# Side-chain swaps in an antibody Fv against a PIN domain protein

The surface covered by this antibody Fv lay across helices and neighbouring loops of a bacterial PIN domain-containing protein. It mixed aromatic and aliphatic side chains with charged and polar ones.

Target sequence: MRIIIDTSVLIRYFTRDDKVKAEKAKLLLETGKELVIPDAVFPEIEYVLIKTSKASRPEIVKAFKFLTSLHNVSLTKQAREAISIFEKSKLDMADCIIAAYSRKDSLASFDRELLAIKDINPFWQ

Starting binder: VH: EVQLVQSGAEVKKPGESLKISCKGSGYTFTDYYIGWVRQMPGKGLEWMGIIDPDDSSARYSPSFQGQVTISADKSITTAYLQWSSLKASDTAMYYCARMRVLSTNLYWGQGTLVTVSS VL: DIVMTQTPLSSPVTLGQPASISCRSSQSLLILKTDTFLSWLQQRPGQPPRLLIYDVSKRASGVPDRFSGSGAGTDFTLKISRVEAEDVGVYYCMQGLGGPYTFGGGTKVEIK

Structure prediction before any mutation:
């Protein structure tokens, strides 16, 4: 059975701010057959961990890399690449996802930091 | 009771193919992953890879990627480790282990000794 | 890959005396507030590995209470409070956090 995981499940797992929900999340991650994390979940996890848990960037990178290592968890290739960009830059995760989708394509943006990422082809010269 | 029963010892020559098996019983086979571990003579343990028997999806440790094939047949609750062309350096004990994703609580098979010599 | 380094490589011990085995990971196995997925295995001579300790400190079924695990982050310890003849063998730590699972190099416990 394919199960879509939203931000709230992963936040309960990582923060354990609600012990009952944290154990439910842990069991789902342990026993689920095909778990899918949509791209949008990653910027939301970043935001919540920073705001509520005061997580450092290295701690968030580690949490993301942990999710990529789970054998029963599916991510888009863009999400996987975005996590790699996030680790190697100071950009937020939303920008990293945009960059990952822009690899061989043109990027229309007014954001100088985003346009400065390696291999970005600006639409506006 | 949970059992992982592996196929018997093998004596092979370099270049031959081989498929060894790990049969699970006493539990719902598709609820757990099966991992394969190599132990070369006198050496420690090395993860080779892991398979979800429900959909046959496998992941390999980098040093074993392309060197072996891990497969499963859930209809007979059996996982397999397979070489297309054995090398003398494949001489080792091979273990299967039952596991879940987030748990290091493992259940081990008895091992299959593979000897590859000219 | 997370590298697991065990010390000592060999631990000759007098019967009834304690033994202590260290395992160090190349990166912290702690992820925010989550559990730490570290286990200890025992391999007696001529036998397959056997789970002793999981989740750092939880004893597997049938494992005597003379075995205990502790540690956090990158540093973990297995202790045997009173070594018995049946405890002879090689002990491995294993991490299940991510990437390929990896093992320590092993520690041989033997009676001197």
């Amino acid at each position: 059975m394919r199960i879509i995981i939203d931000t709230s499940v992963l936040i309960r797992y990582f923060t354990r701010d609600d012990k009952v929900k944290a154990e439910k999340a842990k069991l789902l991650l342990e026993t689920g057959k095909e778990l899918v994390i949509p791209d949008a979940v990653f910027p939301e996890i970043e935001y919540v961990l920073i705001k509520t848990s005061k997580a450092s960037r290295p701690e968030i990178v580690k949490a993301f890399k942990f999710l990529t290592s789970l054998h029963n968890v599916s991510l888009t290739k863009q999400a996987r690449e975005a996590i790699s960009i996030f680790e190697k830059s100071k950009l937020d995760m939303a920008d990293c996802i945009i960059a990952a989708y822009s690899r061989k394509d043109s990027l229309a943006s007014f954001d100088r930091e985003l346009l400065a990422i390696k291999d970005i082809n600006p639409f506006w010269q | 009771e949970v059992q992982l029963v592996q196929s018997g010892a093998e004596v092979k020559k370099p270049g031959e193919s081989l498929k060894i098996s790990c049969k699970g019983s006493g539990y719902t086979f598709t609820d757990y992953y099966i991992g394969w571990v190599r132990q070369m003579p006198g050496k420690g343990l090395e993860w080779m890879g892991i398979i979800d028997p429900d959909d046959s999806s496998a992941r390999y440790s980098p040093s074993f990627q392309g060197q072996v094939t891990i497969s499963a047949d859930k209809s007979i609750t059996t996982a397999y480790l397979q070489w297309s062309s054995l090398k003398a350096s494949d001489t080792a004990m091979y273990y299967c282990a039952r596991m879940r994703v987030l748990s290091t609580n493992l259940y081990w098979g008895q091992g299959t000794l593979v000897t590859v010599s000219s | 890959d997370i590298v697991m380094t065990q010390t000592p490589l060999s631990s000759p011990v007098t019967l009834g005396q304690p033994a202590s085995i260290s395992c160090r990971s190349s990166q912290s196995l702690l992820i925010l507030k989550t559990d730490t997925f570290l286990s200890w295995l025992q391999q007696r001579p001529g036998q397959p590995p056997r789970l002793l300790i999981y989740d750092v400190s939880k004893r597997a079924s049938g494992v005597p209470d003379r075995f205990s695990g502790s540690g956090a982050g990158t540093d973990f310890t297995l202790k045997i409070s009173r070594v018995e003849a049946e405890d002879v063998g090689v002990y491995y730590c294993m991490q299940g956090l991510g990437g390929p699972y990896t093992f320590g190099g092993g520690t041989k416990v033997e009676i001197k």

All structures and binding effects described here came from computation, not measurement. Binder residues are marked HC (heavy chain) or LC (light chain), and unmarked residues belong to the target. Numbering is sequential along each chain and follows no antibody scheme. Each mutant was built on the parent sequence, meaning the best design up to that point.

## HC L102D

HC L102D made the binder far inferior to the parent sequence in predicted binding. The CDR-H3 leucine had nestled among target Y13, L29, E30, F66 and L70, and the mutant could not be placed reliably. Burying a carboxylate in this largely nonpolar pocket probably cost too much.

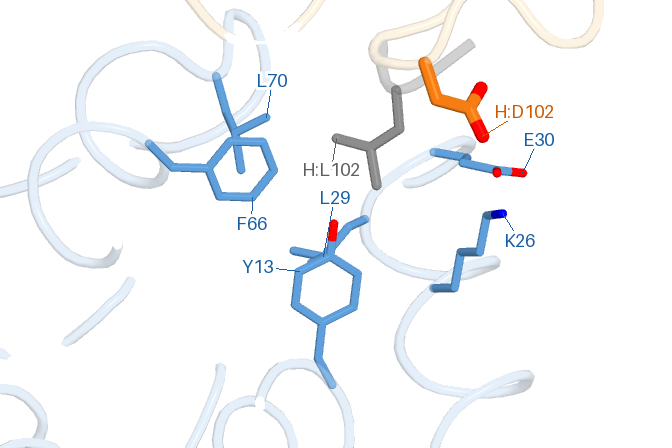
HC L102D near target Y13, L29, F66 and L70, with the old side chain gray, the new one orange and target residues blue. The close-ups each come from a single predicted structure, whose polar contacts are dashed; the text follows the consensus of the predictions, so the two can differ.

## HC T30Y/V101Y

Engineered into the parent sequence, HC T30Y/V101Y loosened modelled binding. The HC T30 backbone had hydrogen-bonded to target K33, while HC V101 lay against L70 and N72. No dependable pose emerged, and either bulky tyrosine may have crowded the interface.

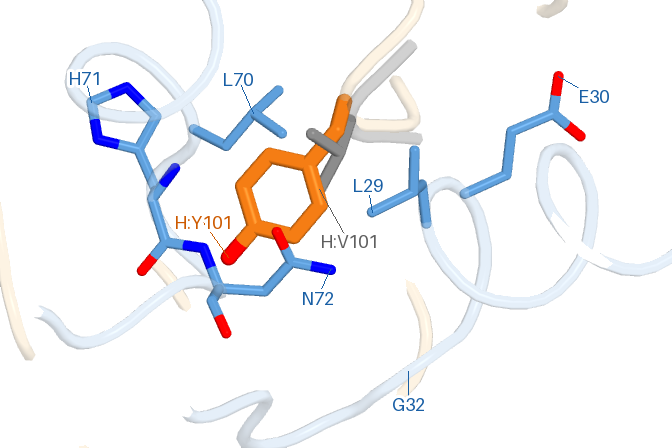
HC V101Y beside target E30, L70 and N72.

## HC Y33F/LC L30P

With HC Y33F/LC L30P, the binder was expected to bind far worse. HC Y33 had rested on target H71 and hydrogen-bonded to the N72 backbone, and the LC L30 backbone had bonded to K62. Phenylalanine lacks the hydroxyl and proline constrains a loop, but the uncertain mutant structure could not separate these explanations.

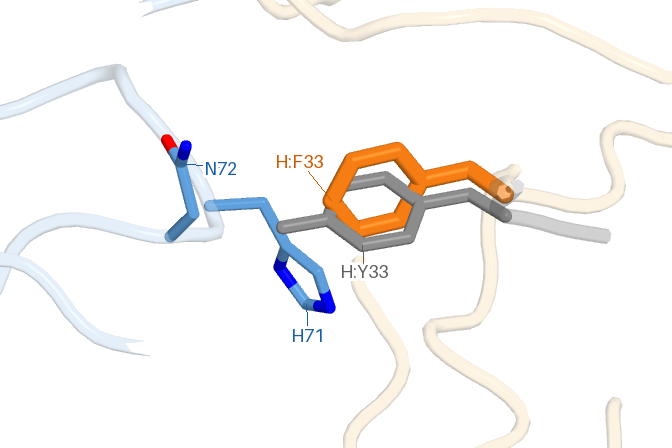
HC Y33F beside target H71 and N72.

## HC D54R

Predicted affinity for HC D54R showed no real departure from the parent sequence. The CDR-H2 aspartate had only grazed target K33, whereas arginine leaned on it and hydrogen-bonded to the G32 and K33 backbones. Bringing a positive charge near lysine may have offset these gains, and the swap was not kept.

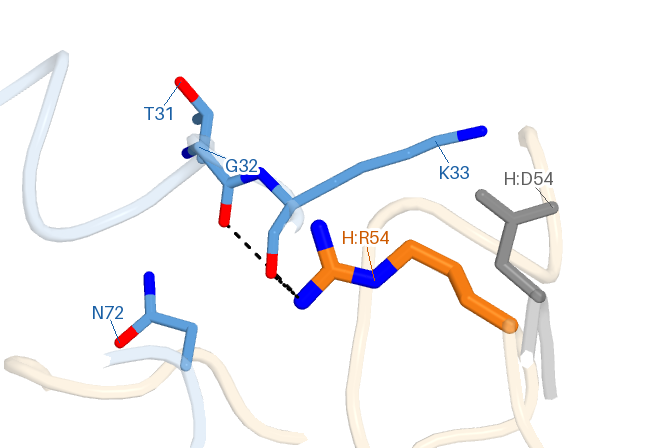
HC D54R with target G32 and K33.

## LC G99T

Against the parent sequence, LC G99T was predicted to leave binding unchanged. The CDR-L3 glycine had skimmed target S69, and threonine merely brushed H71. Neither appeared to contribute much, and glycine stayed.

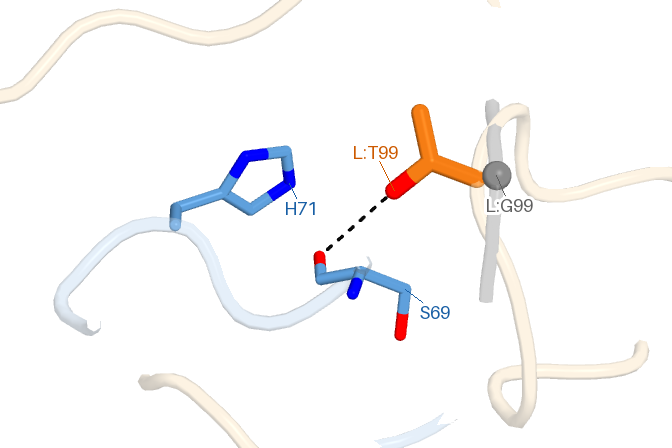
LC G99T near target S69 and H71.

## LC L30D

Relative to the parent sequence, LC L30D seemed to leave modelled complex formation unaffected. Both residues hydrogen-bonded to target K62 through their backbone, which probably explained why such different side chains served equally well. The parent sequence was retained.

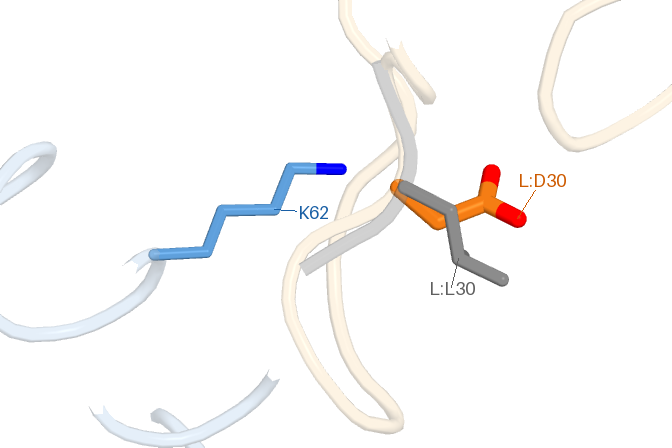
LC L30D beside target K62.

## HC D52N/L102V

In computed binding, HC D52N/L102V was on par with the parent sequence and was not adopted. HC N52 gave up a marginal contact with target K33, which gained a salt bridge to HC D31. Valine at HC 102 reached only E30 and F66, suggesting that a smaller nonpolar residue was tolerable, at least in this pairing.

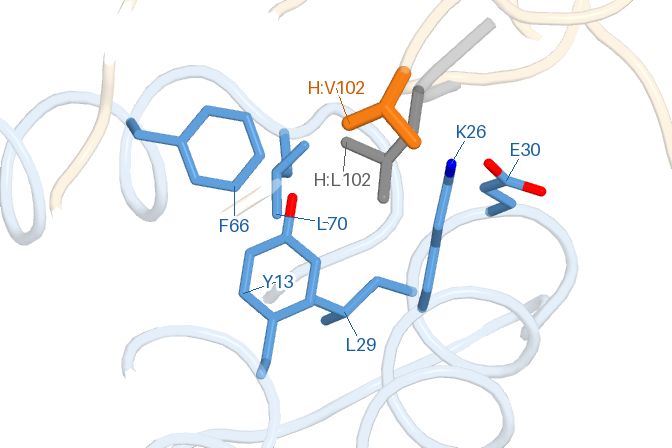
HC L102V among target Y13, L29, E30, F66 and L70.

## HC Y32N/LC L32N

Introducing HC Y32N/LC L32N greatly loosened predicted binding. HC Y32 had scarcely reached target K33, whereas LC L32 had sat against F14, L49 and E59. Losing that nonpolar packing was a plausible cause, although the swaps were not separated and the mutant's pose was unreliable.

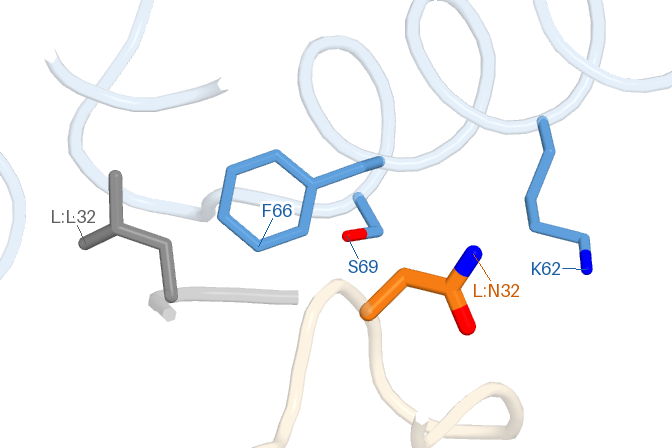
LC L32N, with the old binder overlaid on the new pose, near target K62, F66 and S69.

## LC D35I

LC D35I was expected to make the binder bind worse. The CDR-L1 aspartate had formed a salt bridge with target K26, which isoleucine cannot replace. That loss was the likely cause, though no trustworthy mutant structure confirmed it.

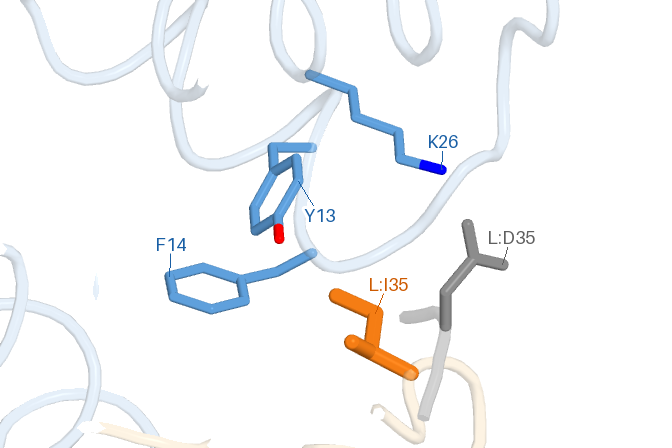
LC D35I near target Y13, F14 and K26.

## LC L32V/G98L

Predicted affinity improved over the parent sequence with LC L32V/G98L, and both swaps were carried forward. Valine kept target F14, exchanged L49 for T15, and made a backbone hydrogen bond to E59. Where glycine had hardly met S69, LC L98 now lay against K65 and F66. Covering more nonpolar surface plausibly helped, but neither swap could be credited alone.

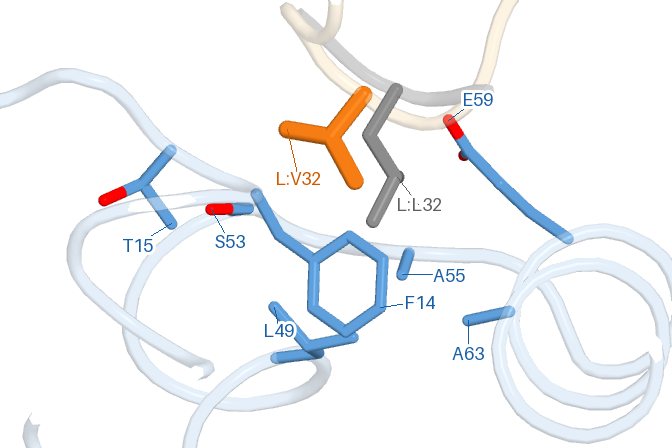
LC L32V among target F14, T15, L49 and E59.

## HC L102M/LC L97Q

Against the new parent sequence, HC L102M/LC L97Q was predicted to give a poorer binder. Methionine retained all of leucine's partners except target K26. LC L97 had pressed on K62 and F66, whereas glutamine only grazed F66 and S69. The salt bridge from HC D54 to K33 also disappeared, so several losses may have added up.

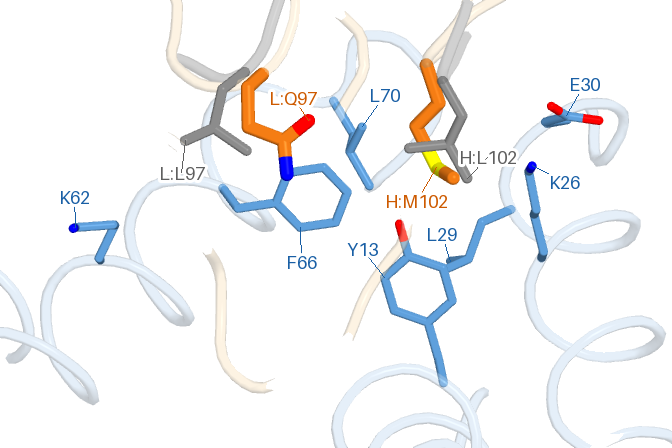
HC L102M/LC L97Q with target K26, L29, K62 and F66.

## LC I31L

Relative to the parent sequence, LC I31L favored modelled complex formation and was kept. Leucine held on to target F14, A63 and F66 while trading K62 for Y13. Nearby, LC T34 gained a hydrogen bond to the Y13 backbone, and LC V32 reached L49. Moving the side-chain branch outward apparently fitted CDR-L1 better to this aromatic patch.

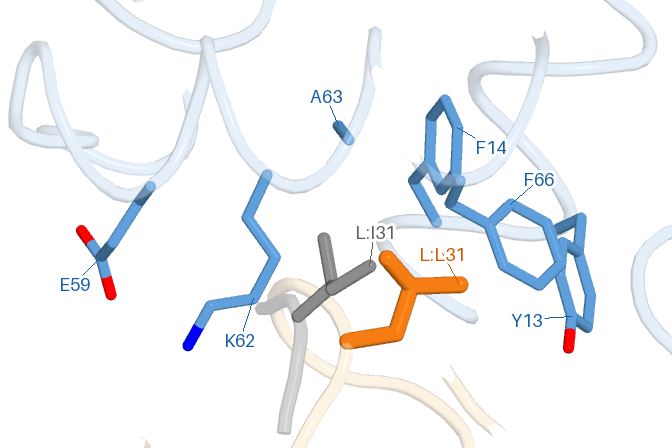
LC I31L among target Y13, F14, A63 and F66.

## HC R100Y

HC R100Y made the binder inferior to the parent sequence in predicted binding. Both side chains made only glancing contact with target E30 and T31, although neighbouring HC V101 lost its packing against E30. The contacts did not clearly explain the decline.

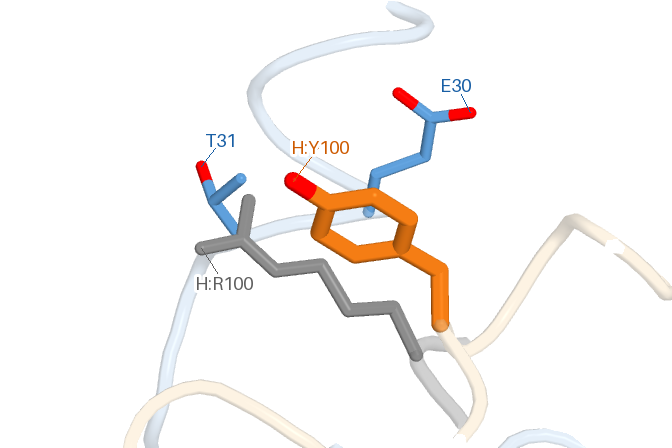
HC R100Y beside target E30 and T31.

## HC V101T/LC D35P

Built into the parent sequence, HC V101T/LC D35P sharply loosened computed binding. Threonine kept target L70 and bonded to the L29 backbone, but lost E30 and N72. Proline gave up the K26 salt bridge and the contacts with Y13, while adjacent LC T34 lost hydrogen bonds to the Y13 and F14 backbones. Given the LC D35I result, disruption of CDR-L1 was a reasonable suspect.

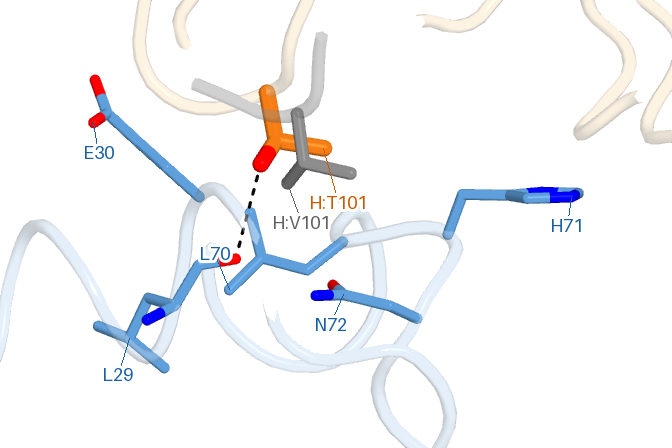
HC V101T near target L29, E30 and L70.

## LC V32L/L97Q

With LC V32L/L97Q, the binder was expected to bind worse. The restored leucine added target E59 to valine's F14 and L49, while glutamine lost the packing on K62 and only brushed F66. Both mutants carrying LC L97Q had declined, which suggested a preference for leucine there without isolating it.

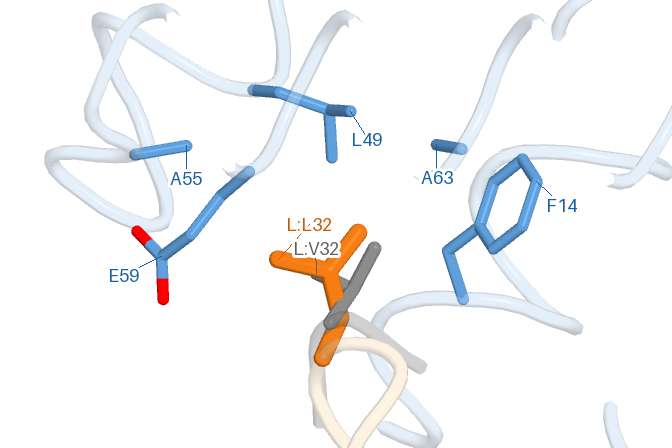
LC V32L among target F14, L49 and E59.

## HC V101T

On its own, HC V101T improved predicted affinity over the parent sequence and was kept. Threonine preserved valine's packing against target E30, L70 and N72 and added a hydrogen bond to the E30 backbone. It probably suited the site by offering a hydroxyl on a side chain of nearly the same shape. This also pointed to LC D35P as the liability in the earlier pair.

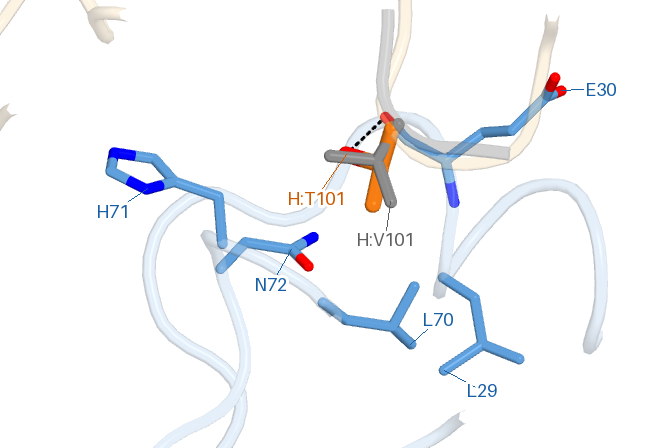
HC V101T with target E30, L70 and N72.

## What the predictions favored

The best design combined HC V101T with LC I31L/L32V/G98L. It had a confidently modelled interface and was predicted to bind far better than the start.

Final binder: VH: EVQLVQSGAEVKKPGESLKISCKGSGYTFTDYYIGWVRQMPGKGLEWMGIIDPDDSSARYSPSFQGQVTISADKSITTAYLQWSSLKASDTAMYYCARMRTLSTNLYWGQGTLVTVSS VL: DIVMTQTPLSSPVTLGQPASISCRSSQSLLLVKTDTFLSWLQQRPGQPPRLLIYDVSKRASGVPDRFSGSGAGTDFTLKISRVEAEDVGVYYCMQGLLGPYTFGGGTKVEIK

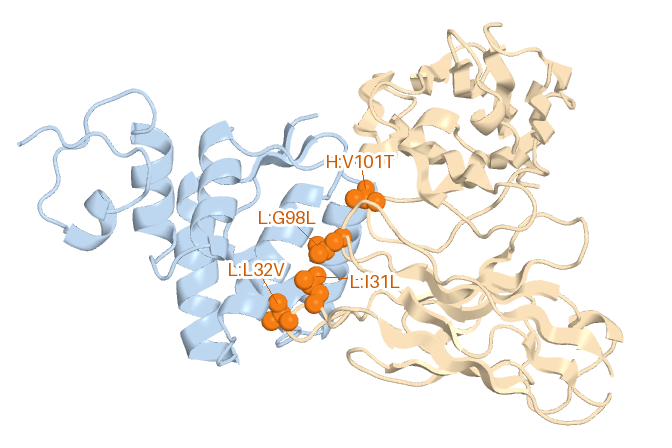
The whole final complex, with the target pale blue, the binder pale orange and side chains that differ from the start as orange spheres.

The predictions favored aliphatic side chains over the target's nonpolar patch: LC L31 against Y13, F14 and F66, LC V32 against F14 and L49, and HC L102 against L29 and F66. LC L97 and LC L98 extended this cover along K62, K65 and F66, although the evidence for them and for LC V32 came only from paired swaps.

Around that core, the models favored aspartate at LC 35 facing target K26 and R16, a small hydrogen-bond donor at HC 101, and arginine over tyrosine at HC 100. They argued against a negative charge at HC 102 and against losing the LC 35 carboxylate. Less directly, they disfavored proline in CDR-L1, a bulky ring at HC 101, and polar amides at LC 32 or LC 97.